# A nanobody on the helical face of a YCII-related domain

The surface we are looking at is mostly helix, with short loops alongside and a mix of greasy and charged side chains. It belongs to a YCII-related domain-containing protein from Luteimonas, and our binder is a nanobody of 114 residues. Nobody has measured binding here: every structure and every effect comes from a model that predicts structures.

Here is the target: MMSTIGMASLLFLVIYGPGPAWEPGKPTREQPLQQHGSYMLDLHEQGVMREAGGFVDADGGAAVIFAVDERQARSILDTDPAIERGVMSYTLRQWAPLDWTALGERRRARREQEAAGAEHPAPEPAPQD

And here is the starting nanobody: QVQLVESGGGLVQAGGSLRLSCAASGSIPFILSMGWYRQAPGKQRELVAAIILGVRTKYADSVKGRFTLSRDNAKNTVYLQMNSLKPEDTAVYYCNVKSRGSYWGQGTQVTVSS

Numbering runs sequentially along each chain, without an antibody scheme. In the nanobody's CDR1 loop, F30 lies against target S75, I76 and T79, and L32 against D42, L43 and Q46. In CDR2, R56 and K58 hydrogen-bond to the target's backbone between E45 and G47. In CDR3, K98 meets target D42, while R100 bonds to the backbone of T79 and forms a salt bridge with E84.

All mutations are in the nanobody, and each design is compared with its parent, the best design up to that point.

## CDR2 and the patch around target V48

We begin with I52V and L53V together, and predicted affinity falls. In the parent, I52 rests on target Q46, and L53 covers V48, Q72 and I76. Each valine is a carbon shorter than the residue it replaces, so some packing may be lost. But the model cannot place this variant with confidence, and we cannot yet separate the two mutations.

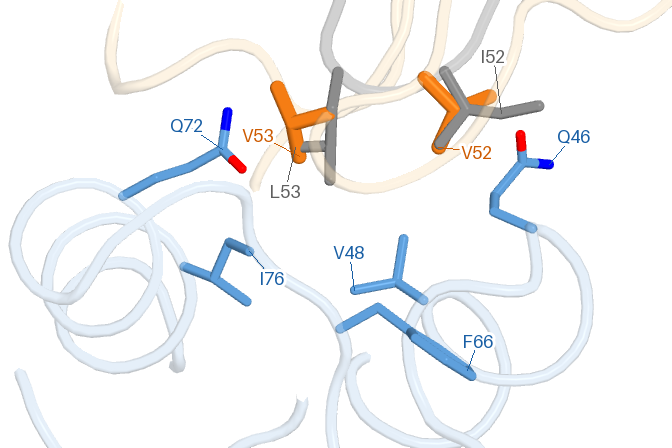
I52V and L53V near target Q46, V48, Q72 and I76, with old side chains in gray, new ones in orange and target residues in blue. Each close-up shows one of several predicted models, with close polar atoms joined by dashes; a bond that most other predictions lack is treated as absent in the text.

Now L53K alone: by the model, this design is far less likely to bind. No reliable pose emerges. Leucine offers target V48 and I76 a branched hydrocarbon surface, whereas lysine brings a charge that probably has to shed water with little in return.

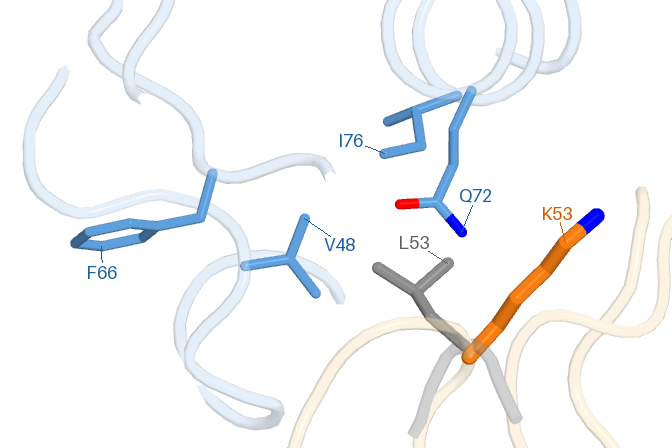
L53K, overlaid on the parent's pose, beside target V48, F66, Q72 and I76.

## CDR3 and the contacts of neighboring loops

With G101Y, predicted affinity rises sharply. The glycine has no lasting contact with the target, while the tyrosine reaches Q35 on a target helix. Its ring plausibly extends the interface onto unused surface. The gain comes even though binder L53 loses touch with Q72 and binder R100 loses its salt bridge to E84. This design becomes the parent.

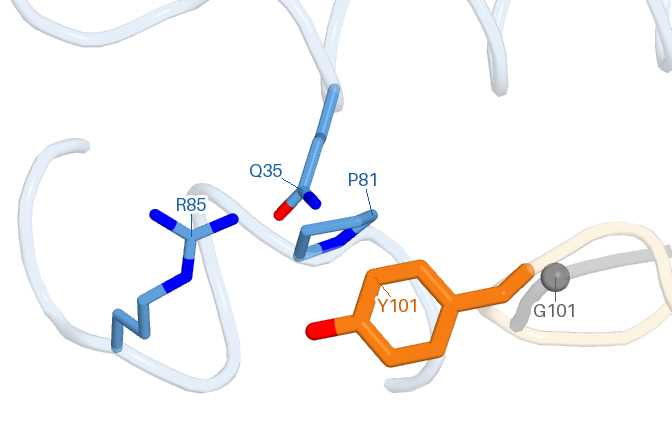
G101Y with target Q35, P81 and R85.

Next we combine S33Q in CDR1 with K98N in CDR3, and predicted affinity drops steeply. The parent's S33 only grazes target Q46, and its K98 lies against D42. Glutamine may crowd the first spot, and asparagine removes a positive charge beside an acid at the second. With no trustworthy pose, either or both could be responsible.

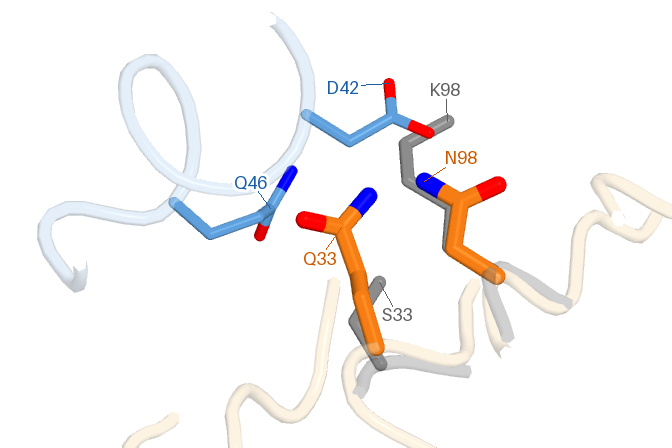
S33Q and K98N, superimposed on the parent's pose, with target D42 and Q46.

L53E makes the nanobody much less likely to bind, by the model. In this parent, the leucine touches target I5, V48 and I76, all hydrophobic, and the glutamate variant finds no dependable pose. Since both signs of charge fare badly, the likely problem is putting a polar group where leucine's nonpolar surface used to fit.

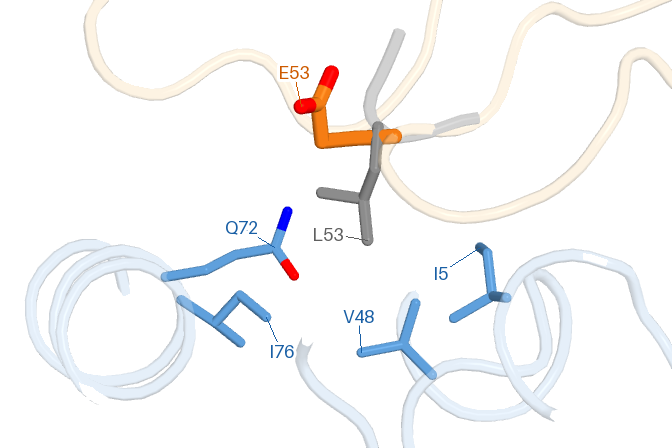
L53E, laid onto the parent's pose, among target I5, V48, Q72 and I76.

When we make I52V by itself, predicted affinity rises. Isoleucine touches target I5 and Q46, and valine keeps only Q46, so the contacts do not explain the gain. We carry V52 forward. The result also points toward L53V as the trouble in our first design, although that had a different parent.

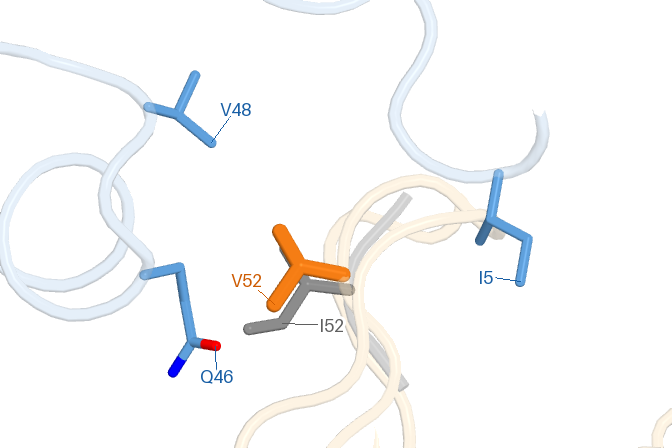
I52V next to target I5, Q46 and V48.

## The polar contacts of CDR3

For R100M, predicted affinity falls a long way. The parent's arginine lies along target T79, P81 and E84 and hydrogen-bonds to the backbone of D78 and T79. Methionine keeps that packing but loses the hydrogen bonds, and a new contact between binder R56 and target T4 does not compensate. Arginine's tip is well suited to donating hydrogen bonds to backbone oxygens, and we can infer that filling the space is not enough here.

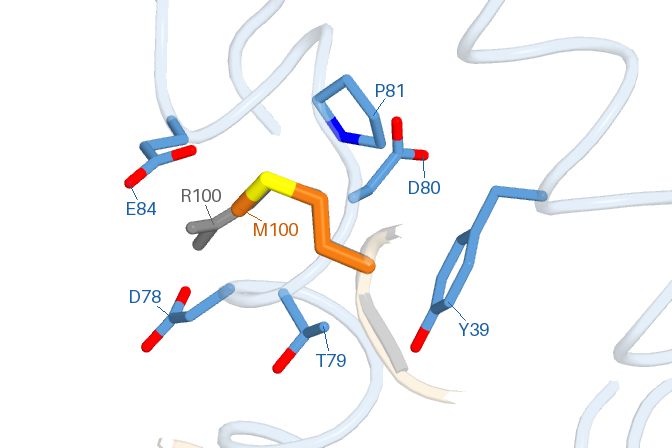
R100M with target D78, T79, P81 and E84.

K98Y gives a design that the model finds far less likely to bind. The parent's lysine runs against target D42 and Q46, where a flexible, positive side chain is a natural match. Tyrosine is neutral and bulky, and the complex is no longer confidently predicted. Loss of the charge would fit both this result and the earlier design containing K98N, though crowding may contribute.

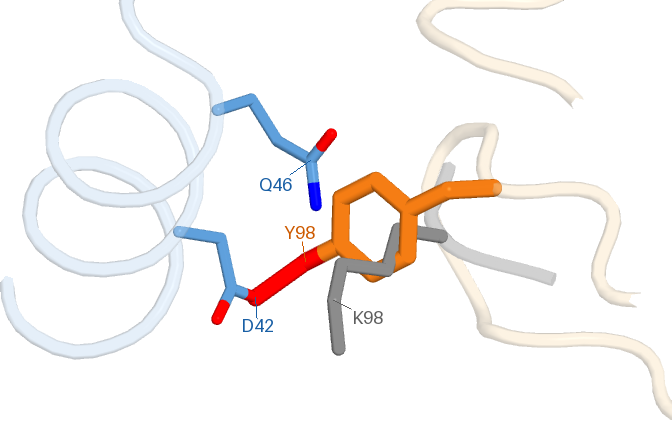
K98Y beside target D42 and Q46.

Then comes Y101R, and predicted affinity is sharply lower. In the current parent, the tyrosine both leans on target Q35 and hydrogen-bonds to R85. Arginine holds no steady contact, and neighboring binder R100 loses its bond to the D78 backbone. Repulsion from R85 is possible, but the missing ring and hydroxyl may be explanation enough.

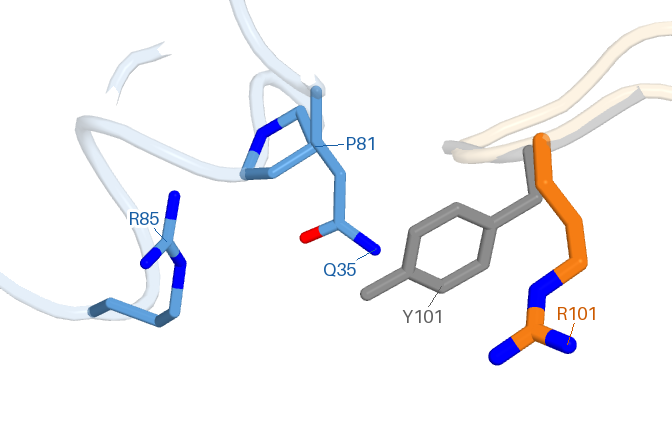
Y101R near target Q35, P81 and R85.

## Across the helices and their edges

We pair L32I in CDR1 with V55S in CDR2, and the design is more likely to bind, by the model. L32 touches target D42, L43 and Q46. Isoleucine keeps L43 and Q46, gives up D42, and picks up Y39 and I76, so its different branching seems to find more hydrophobic company across the helices. Meanwhile, binder V55 only brushes target I5, and serine has no persistent contact. The new packing is an attractive explanation, but neither mutation is tested alone. Both pass into the new parent.

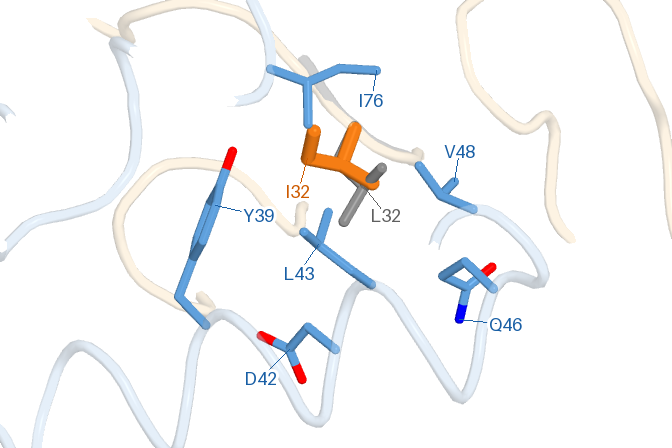
L32I among target Y39, D42, L43, Q46 and I76.

Back in CDR2, L53H brings a large fall in predicted affinity. The parent's leucine covers target V48, Q72 and I76, and with histidine the model settles on no convincing arrangement. Histidine is often uncharged, but it is flat and polar, which suggests that avoiding a charge does not satisfy this patch.

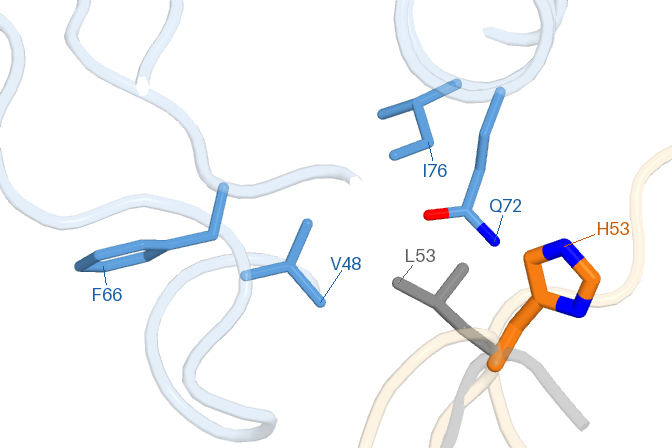
L53H, placed on the parent's pose, with target V48, F66, Q72 and I76.

With S33P, the model rates binding as much less likely. The parent's serine sits against target Q46, right after binder I32. Proline removes a hydroxyl and a backbone NH and restricts the chain, so it could distort this end of CDR1. The pose is too uncertain to confirm that.

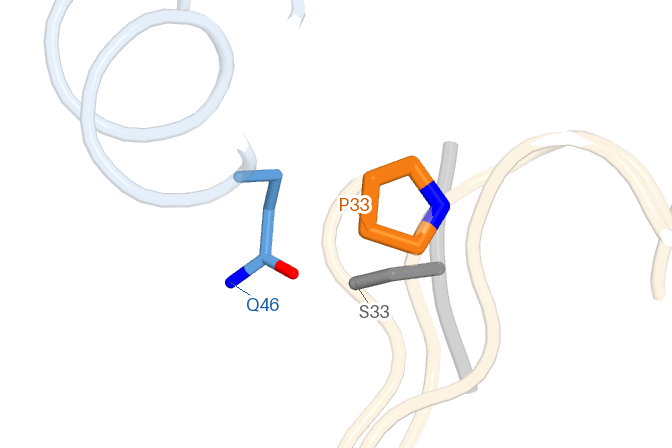
S33P, overlaid on the parent's pose, beside target Q46.

Put L53I and R100L together, and predicted affinity falls heavily. Isoleucine changes the shape offered to target V48, Q72 and I76, while leucine cannot reproduce arginine's hydrogen bonds to the D78 and T79 backbone. There is no credible pose to inspect. Given what methionine does at position 100, R100L could account for the loss, so we learn little about L53I itself.

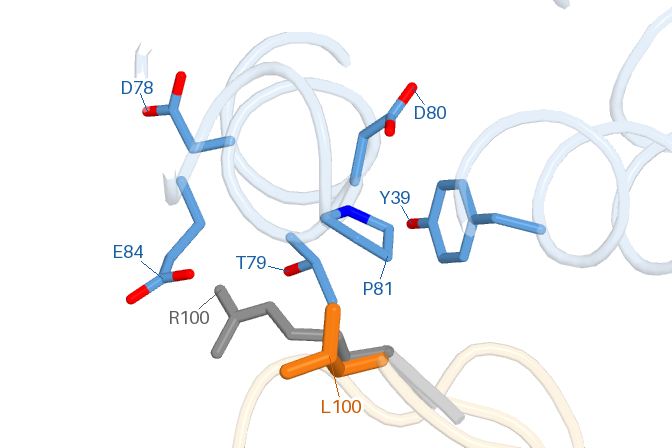
R100L, superimposed on the parent's pose, with target D78, T79, P81 and E84.

Y101D leaves the design far less likely to bind, by the model. Tyrosine's contact with target Q35 and its hydrogen bond to R85 both disappear, and binder I32 loses contact with I76. We might expect aspartate to pair with R85, but it makes no stable contact. Taking glycine, arginine and aspartate together, this position seems to need tyrosine's shape and reach more than a charge.

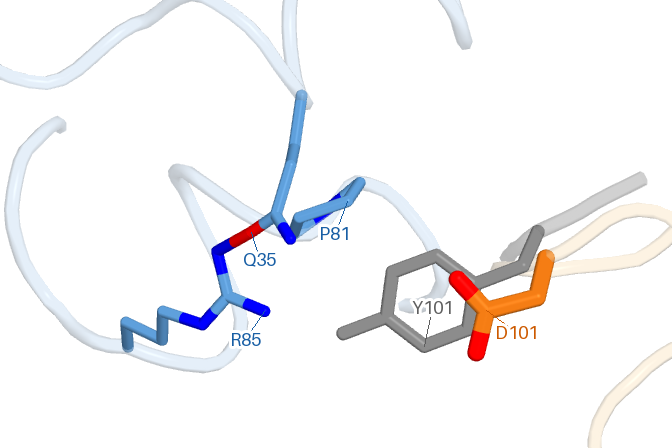
Y101D with target Q35, P81 and R85.

With I32V and L53V, predicted affinity again drops a great deal. In the parent, I32 spans target Y39, L43, Q46 and I76, and L53 meets V48, Q72 and that same I76. Shortening both may leave this shared patch underfilled, though the model offers no firm pose and we cannot divide the blame.

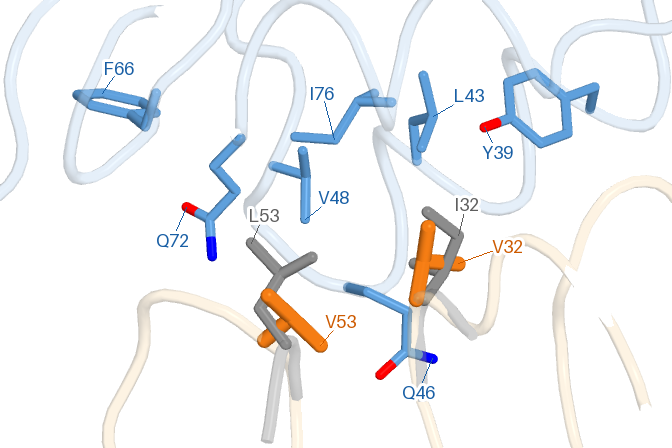
I32V and L53V, laid onto the parent's pose, with target Y39, L43, Q46, V48, Q72 and I76.

## The assembled interface

The best design overall carries L32I, I52V, V55S and G101Y. Its predicted affinity is far above that of the start, and its interface is modelled with confidence.

Here is its sequence: QVQLVESGGGLVQAGGSLRLSCAASGSIPFIISMGWYRQAPGKQRELVAAIVLGSRTKYADSVKGRFTLSRDNAKNTVYLQMNSLKPEDTAVYYCNVKSRYSYWGQGTQVTVSS

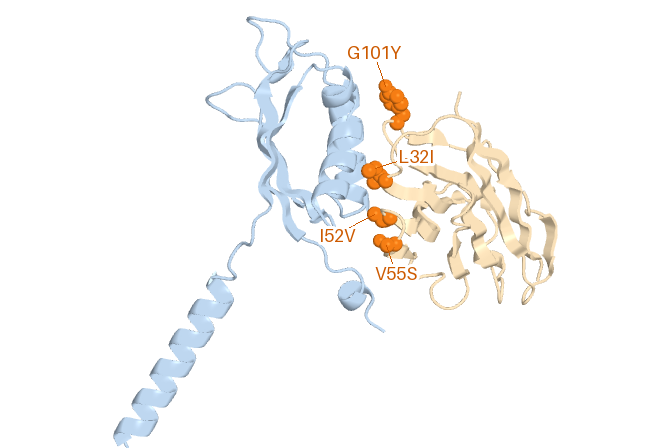
The whole final complex, with the target pale blue, the nanobody pale orange and the side chains that differ from the start as orange spheres.

So what does this target want? The predictions favor a closely fitted hydrophobic center. Binder I32 covers target Y39, L43 and I76, and L53 covers V48, Q72 and I76. Leucine is the preferred residue at 53: charged and polar replacements fare badly, and so do valine and isoleucine, though those appear only in pairs. At target Q46, the predictions favor modest side chains, with valine at binder position 52 and serine at 33. Binder P29 and F30 cover T79, and R56 and K58 bond to the backbone of Q46 and E45, but none of those positions is varied.

Around that center, the predictions favor specific polar partners from CDR3. These are lysine at 98, which forms a salt bridge with target D42 in the final design; arginine at 100, bonded to the backbone of D78 and T79; and tyrosine at 101, reaching Q35 and R85. They argue against proline at 33, trimming 32 and 53 together, losing the lysine at 98, a purely hydrophobic side chain at 100, and trading the tyrosine at 101 for a charge of either sign.